# Fitting a helical minibinder to an Lrp family regulator

How do you cover a protein surface that mixes oily side chains, charges of both signs and exposed backbone? That is the problem posed by this site on a DNA-binding Lrp family transcriptional regulator from Pseudomonadota. A helical stretch lies beside a strand, and a binder has to suit the chemistry of both.

The target sequence is: MEETGVIQGYTATLDRRQVGLGVLAFIRVKIDSHSEAEAEKFSHDVLKLSEVVACYSIAGDADFLLQVVAADLDSYADFAMAVVRRLPRIKEMQTTFVLKEIKAFKGFPLDVEQR

The starting design, a 75-residue minibinder, is: GEEAAEIIRRIIERFRKRMEEDEEEAEAIVEDLEEDGDDEDEEEAEEDLEDWRDLLRQLMKNFQKELRQLARALQ

Predicted starting complex, target first:
């Protein structure tokens, strides 16, 4: 599996609240980009933000979906302002706070012939 | 509860103050360009300022809405 690239690594799953990350949010971002190079710069700069635990290029009205964690709402507000100031060409940005994690990500399912 | 609502109110006010500070800084940059820059530099800076203002207003509206929803869920 590792030799084929199916297994790309190993990690532990943590309880984010026990490690002091009380805020989970999703941010939809639309950028004012006219080229692939400008979109690549945004993506590259997002990789530098430790608060962003996942980032996806998405279909629809926004260009990117960021999954963000922070210690508390004050820290989240500081992060959101930092994004506005540092990431290039942001045209729109919309935060949605997670109220409750009904089913948290625990890895991809290994679908065996028994379902 | 009442404690969560007070925290959220404080965060909203802090966010508003920061937006006002950022706007004041941007206005000062435009004013400096009126004195020392040419007309093209000033026009470009004014357009950037308006884009910045629109983004901050949009962010503030979204942030307030989401925080109020969070406050209701905590009650």
């Amino acid at each position: 599996m590792e030799e084929t690239g199916v297994i790309q690594g190993y990690t532990a799953t943590l309880d984010r609240r026990q490690v002091g990350l009380g805020v989970l949010a999703f941010i939809r971002v639309k950028i004012d980009s006219h080229s692939e190079a400008e979109a690549e710069k945004f993506s590259h700069d997002v990789l530098k933000l430790s608060e962003v635990v996942a980032c996806y290029s998405i279909a629809g009205d926004a260009d990117f979906l960021l999954q963000v964690v922070a210690a508390d709402l004050d820290s989240y507000a500081d992060f959101a302002m930092a994004v506005v100031r540092r990431l290039p060409r942001i045209k729109e940005m919309q935060t949605t706070f997670v109220l409750k994690e009904i089913k948290a990500f625990k890895g991809f399912p290994l679908d065996v012939e028994q379902r | 509860g009442e404690e969560a609502a007070e925290i959220i109110r404080r965060i909203i006010e802090r966010f508003r103050k920061r937006m006002e500070e950022d706007e004041e800084e941007a206005e000062a940059i435009v004013e400096d360009l009126e004195e020392d820059g040419d007309d093209e530099d000033e026009e470009e800076a004014e357009e950037d300022l308006e884009d910045w203002r629109d983004l901050l207003r949009q962010l503030m509206k979204n942030f307030q809405k989401e925080l109020r929803q969070l406050a209701r869920a905590l009650q």

Every structure and binding outcome here comes from computation, with nothing measured at the bench. Each mutant is built from, and compared with, the best design so far, called the parent. Changes are always in the binder, and the residues they contact belong to the target.

## The middle of the two binder helices

What does F15->K + R18->W + Q58->N do? The starting design has no reliable docked position, so the old residues have no contacts to assign. Predicted binding is weaker. The mutant cannot be placed with confidence either, which leaves the loss unexplained.

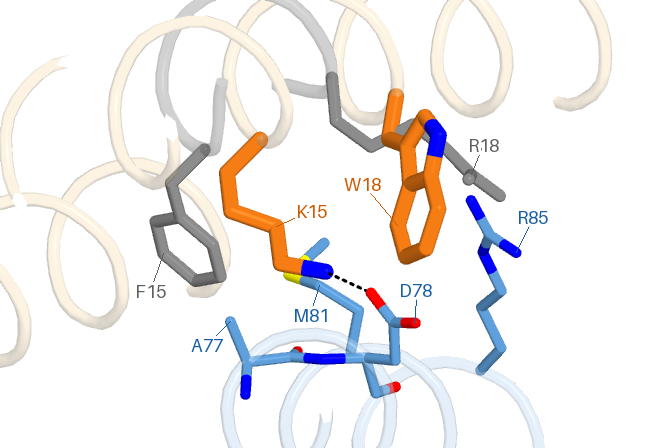
F15->K + R18->W near target A77, D78, M81 and R85, with old side chains in gray, new ones in orange and target residues in blue. The close-ups each come from a single predicted structure, whose polar contacts are dashed; only those that persist from model to model count as bonds in the text.

How does R18->E + Q58->E + L59->W fare against the same unplaced parent? Predicted binding is about the same, and the parent stays. This mutant does settle onto the target, though. E18 forms a salt bridge with R85, W59 rests against A80 and M93, and E58 finds no lasting partner.

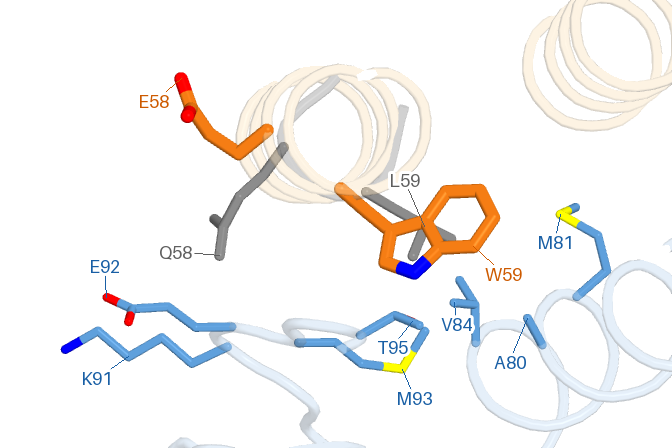
L59->W + Q58->E, with target A80, M81, E92 and M93.

What about R14->Y + F15->L, at neighboring positions on the first helix whose contacts are still undefined? The pair is predicted to destabilize the complex. No trustworthy arrangement emerges, so there is no structural reason to offer.

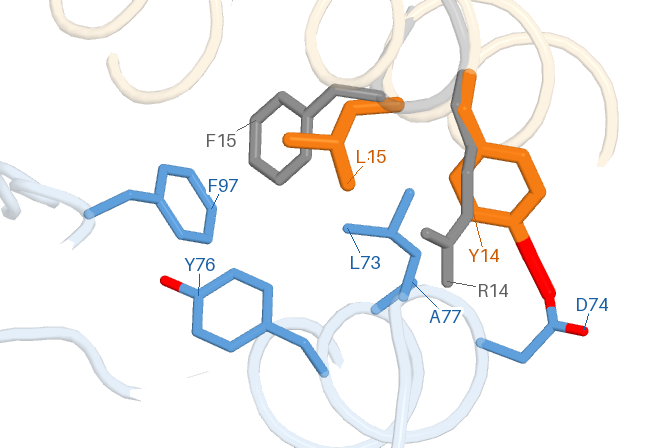
R14->Y + F15->L near target L73, D74, A77 and F97, with the old binder laid onto the new pose.

What happens with L56->T + L59->F, which replaces two leucines of the second helix that also lack defined partners? Predicted binding is stronger, and this mutant becomes the parent. F59 sits against target A80 and M93, while T56 only grazes V84. An aromatic ring plausibly suits this nonpolar patch between the target's helix and strand. Still, tryptophan reaches the same residues in the earlier mutant without a net gain, and the credit here belongs to the pair.

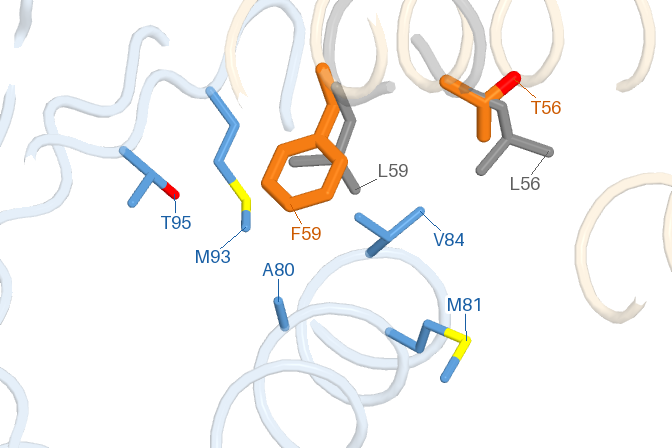
L59->F + L56->T, with target A80, M81, V84 and M93.

## The target's strand and neighboring helix

Where does I11->L + F15->M + E66->Q lead? In the parent, I11 touches target L73 and D74, and F15 touches A77 and M81. E66 lies along T95, T96 and F97, hydrogen bonding to the F97 backbone. The combination is predicted to stabilize the complex and is carried forward.

The new side chains keep the same partners. Elsewhere, binder D22 gains a salt bridge with target R86, and binder L55 leaves V84 for R85 and M93. The binder may be seated a little better, but no single change can claim that.

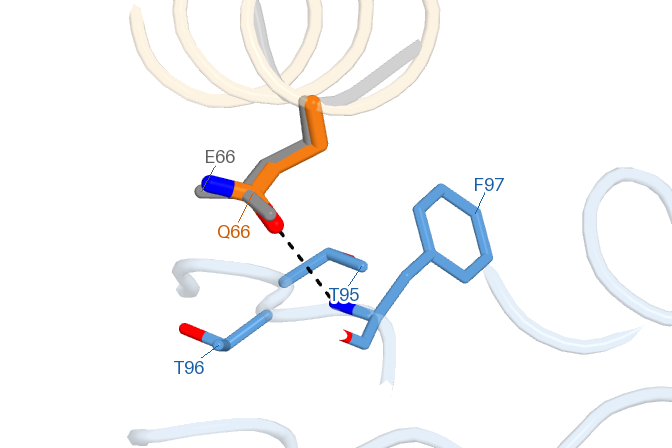
E66->Q beside target T95, T96 and F97.

What follows from L55->K + L70->Q? L55 nestles among target R85, I90, E92 and M93, and L70 meets L73 and L99 at the other end of the site. Predicted binding is much weaker, and the binder no longer has a dependable position. Polar side chains probably cannot replace the nonpolar contact that one or both leucines supply.

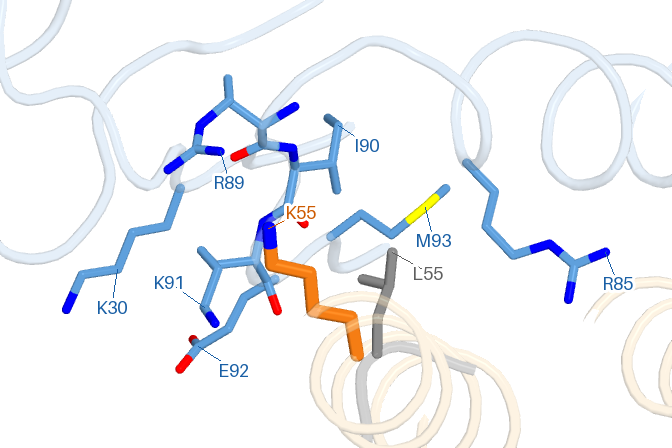
L55->K near target R85, I90, E92 and M93, with the mutant laid onto the parent's pose.

How does the complex respond to L11->I + L55->F? L11 lies against target L73 and D74, and L55 against R85, I90, E92 and M93. These changes are predicted to destabilize it. Both positions keep their partners and F55 also reaches K91, but hydrogen bonds disappear between binder T56 and target R85, and between binder Q58 and the target's M93 backbone. The larger ring may nudge the second helix out of place.

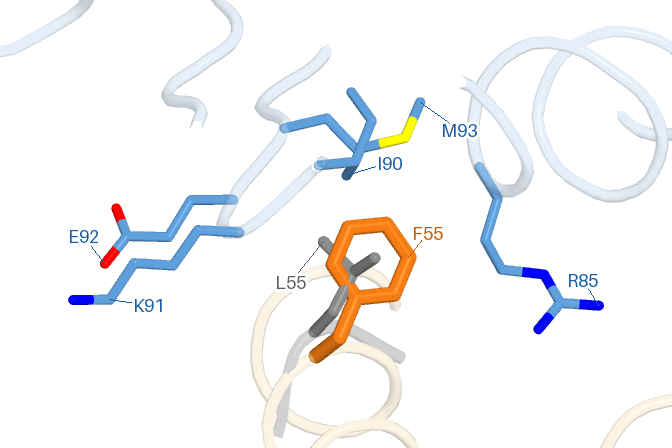
L55->F among target R85, I90, K91, E92 and M93.

What is the effect of F63->A + L70->M? F63 contacts target Y76, A77, T95 and F97, while L70 contacts L73 and L99. The result is far weaker predicted binding, with no reliable placement. Alanine leaves most of the ring's space empty, which makes it the likelier culprit, although methionine may contribute.

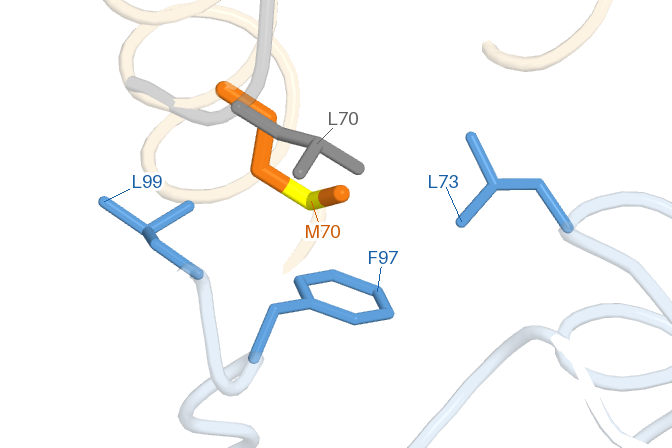
L70->M, with target L73, F97 and L99.

Does D51->N matter? D51 only brushes target K91. Predicted binding is essentially unchanged, so the parent stays. N51 makes the same glancing contact, which suggests that the negative charge does little at this edge.

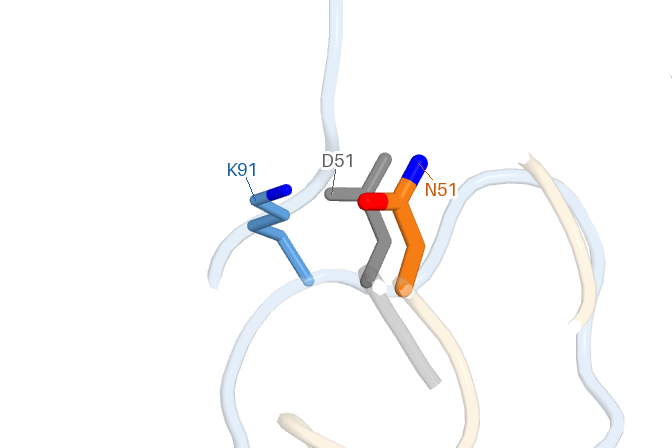
D51->N beside target K91.

## Around target D78, R85 and M93

What comes of R18->E + Q66->L? R18 forms a salt bridge with target D78, and Q66 lies along T95, T96 and F97 with a hydrogen bond to the F97 backbone. Predicted binding holds about level, and neither change is kept.

E18 now sits near the like charge of target D78, but it also touches M81 and pairs with R85. L66 keeps contact with T95 and F97 without the hydrogen bond. Binder W52 and L55 shift from target R85 to V84, and binder D22 loses its bridge to R86. Gains and losses may simply cancel.

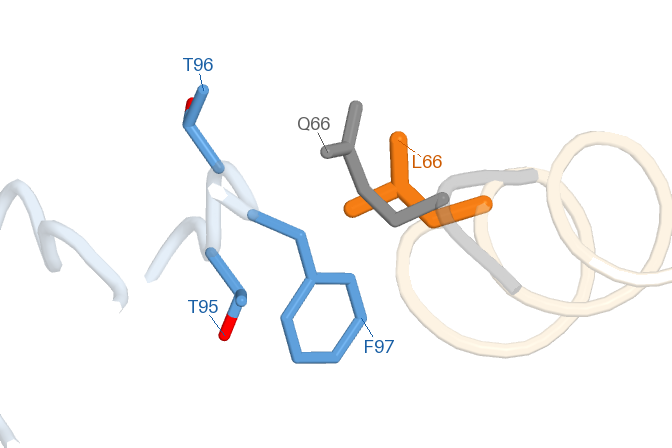
Q66->L beside target T95, T96 and F97.

And R18->Y + L70->Y? Again R18 starts out paired with target D78, and L70 lies against L73 and L99. The tyrosines are predicted to stabilize the complex, and both join the parent.

Y18 hydrogen bonds to target D78 and rests against D78, M81 and A82, while Y70 adds F97 to the leucine's partners. Binder R10 gains a salt bridge with D74 and binder M60 reaches M81, although L55 slips from R85 and Q58 loses its backbone hydrogen bond. Tyrosine offers a broad ring with a polar tip, which seems suited to this mixed surface, but the two contributions cannot be separated.

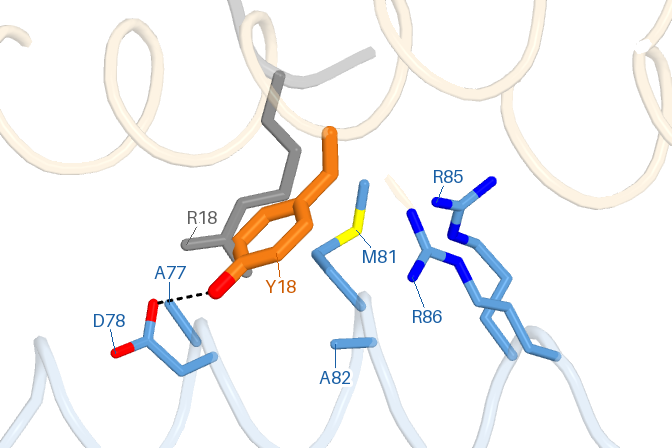
R18->Y, with target D78, M81, A82 and R85.

What does E25->D + W52->Y bring? E25 has no persistent contact with the target, and W52 leans on R85. Predicted binding is stronger, making this the new parent. D25 also has no steady partner, whereas Y52 keeps the contact with R85 and adds a hydrogen bond to it. That points toward position 52, though it does not show whether the smaller ring or the hydroxyl matters.

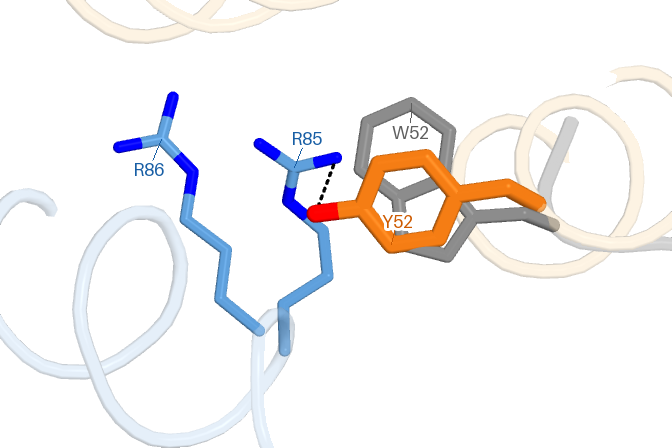
W52->Y beside target R85 and R86.

How does Y52->R + L55->I + F59->H turn out? In this parent Y52 leans on and hydrogen bonds to target R85, L55 meets R85, I90 and E92, and F59 covers A80, M81 and M93. The set is predicted to destabilize the complex severely.

R52 puts a positive charge beside target R85. I55 still finds neighbors, and H59 hydrogen bonds to T95 but leaves A80. Binder M15, T56 and M60 lose contacts too. Charge repulsion and a polar ring on a nonpolar patch are both plausible causes.

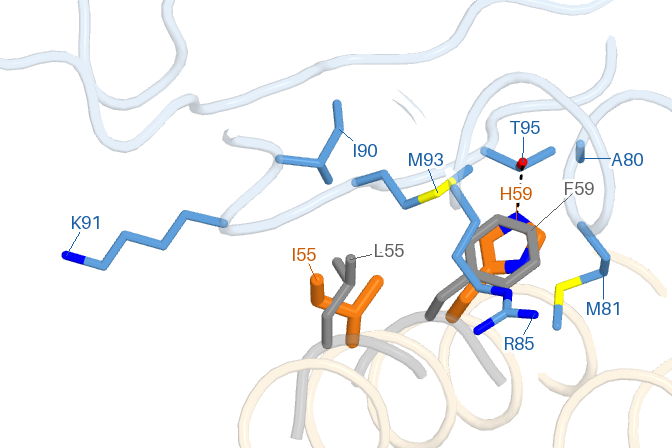
L55->I + F59->H, with target A80, M81, R85, I90, M93 and T95.

What if the changes are L55->G + Q58->K? L55 sits against target R85, I90 and E92, and Q58 just skims E92. Predicted binding becomes much weaker. K58 makes a salt bridge with E92, but G55 hardly reaches R85 and K91, and binder E21 and D22 lose bridges to R86 and R85, respectively. Glycine removes the side chain and tends to loosen helices, costs that the new charge pair apparently cannot repay.

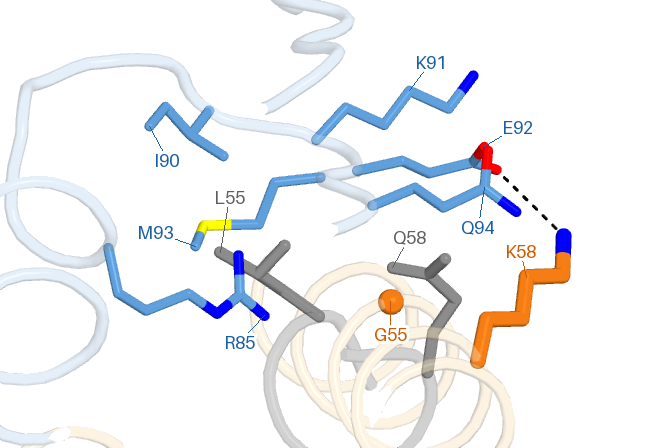
L55->G + Q58->K, with target R85, I90, K91 and E92.

Where does R10->Y + Y18->K + F59->H leave the design? R10 pairs with target D74, Y18 engages D78, M81 and A82, and F59 covers A80, M81 and M93. Far weaker binding is predicted, and the mutant's position is too uncertain to read contacts from. Histidine at 59 again accompanies a large loss, but both mutants carry other changes that could be responsible.

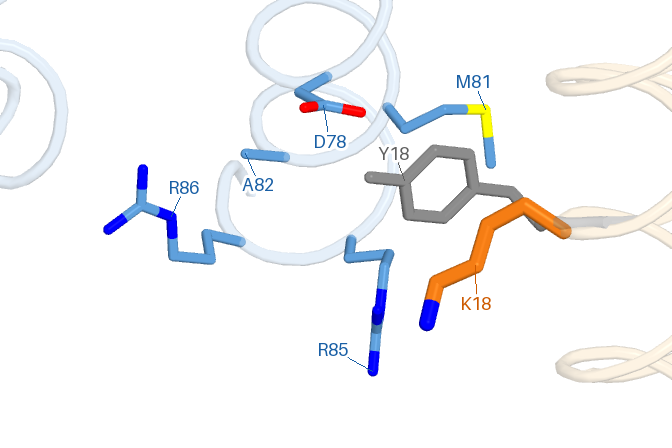
Y18->K, with target D78, M81, A82, R85 and R86.

What about M15->F + Y52->H + N62->Q? M15 touches target A77 and M81, and Y52 holds R85. N62 lies against Q94 and hydrogen bonds to the T95 backbone. Together the changes are predicted to destabilize the complex greatly.

F15 and Q62 retain those contacts, with Q62 also resting on T95, but H52 scarcely meets R85. Binder T56, F59 and M60 lose their contacts with R85, A80 and M81, respectively. The second helix seems to sit less snugly, although the cause is not isolated.

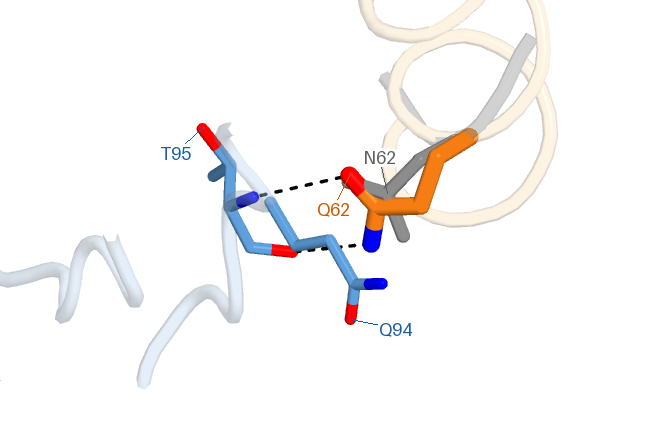
N62->Q beside target Q94 and T95.

What does Y52->F do alone? The tyrosine both leans on target R85 and hydrogen bonds to it. Predicted binding is stronger, and F52 enters the parent. The ring stays against R85 with the hydrogen bond gone, so that bond is dispensable in the model. A plain nonpolar ring may suit the arginine's long chain and flat end better, though the contacts alone do not explain the gain.

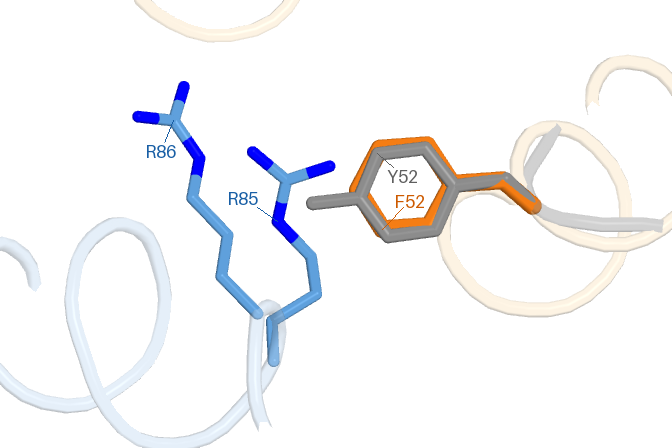
Y52->F beside target R85 and R86.

## Around target D74 and Y76

How does E27->R + D51->N + F63->M compare? E27 and D51 have no stable partners on the target, while F63 contacts Y76, T95 and F97. Predicted binding is much the same, so the parent is retained. R27 and N51 remain unengaged, M63 keeps the ring's partners, and binder L67 gains contact with F97. Set beside the alanine mutant, this suggests that position 63 needs nonpolar bulk more than aromaticity.

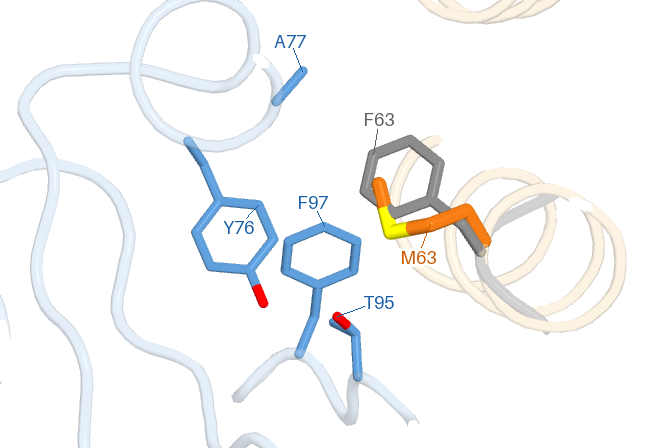
F63->M, with target Y76, A77, T95 and F97.

What happens with R14->L? R14 lies against target D74 and forms salt bridges with D74 and D78. The change is predicted to destabilize the complex. L14 touches A77 and D78 but cannot pair with either acid. Binder F52 and Q69 pick up contacts, while M15 loses A77 and M60 loses M81. The most direct reading is that this acidic patch prefers a positive partner at position 14.

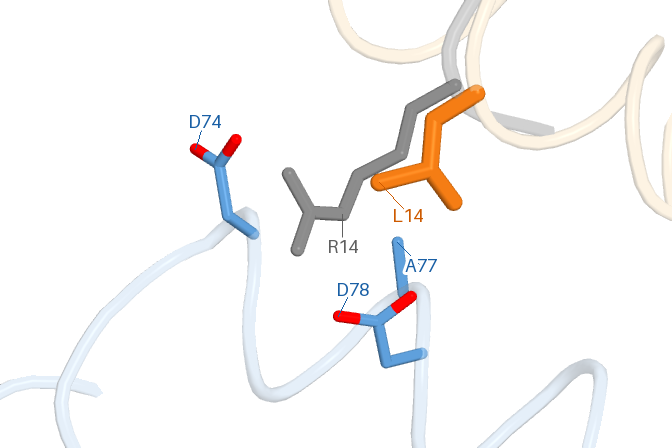
R14->L, with target D74, A77 and D78.

## The whole interface

The best design is the parent produced by Y52->F, and its predicted binding is far stronger than that of the start, with a confidently modelled interface. Overall it carries I11->L + F15->M + R18->Y + E25->D + W52->F + L56->T + L59->F + E66->Q + L70->Y.

Its sequence is: GEEAAEIIRRLIERMRKYMEEDEEDAEAIVEDLEEDGDDEDEEEAEEDLEDFRDLTRQFMKNFQKQLRQYARALQ

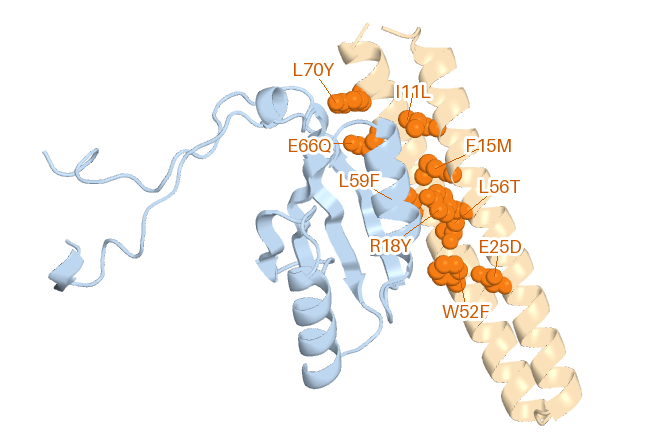
The final complex, with the target in pale blue, the binder in pale orange and side chains that differ from the start as orange spheres.

The predictions favor a largely nonpolar face on the binder's second helix. Leucine at 55 fits among target R85, I90, E92 and M93, and phenylalanine at 59 covers A80, M81 and M93. A bulky phenylalanine or methionine at 63 meets Y76 and F97, and tyrosine at 70 reaches L73, F97 and L99. At 52, phenylalanine is the preferred partner for target R85. Alongside this face, the amides of binder Q58, N62 and Q66 hydrogen bond to the backbone of the target's strand, although leucine at 66 is tolerated in one combination.

On the first helix, the favored pattern matches the target's charges. Binder R10 and R14 face the acidic patch of D74 and D78, and binder E21 and D22 face the basic patch of R85 and R86. Among them, binder L11, M15 and Y18 cover the target's helical surface, with the tyrosine also hydrogen bonding to D78.

The predictions argue against tiny side chains at binder positions 55 and 63, lysine or phenylalanine at 55, histidine at 59, arginine or histidine at 52, and glutamine at 70, though each of these warnings comes from combined changes. The evidence for keeping R14 and choosing F52 is more direct. An added salt bridge or hydrogen bond does not rescue predicted binding in the mutants that also give up central nonpolar contact, so that contact is the first thing to protect.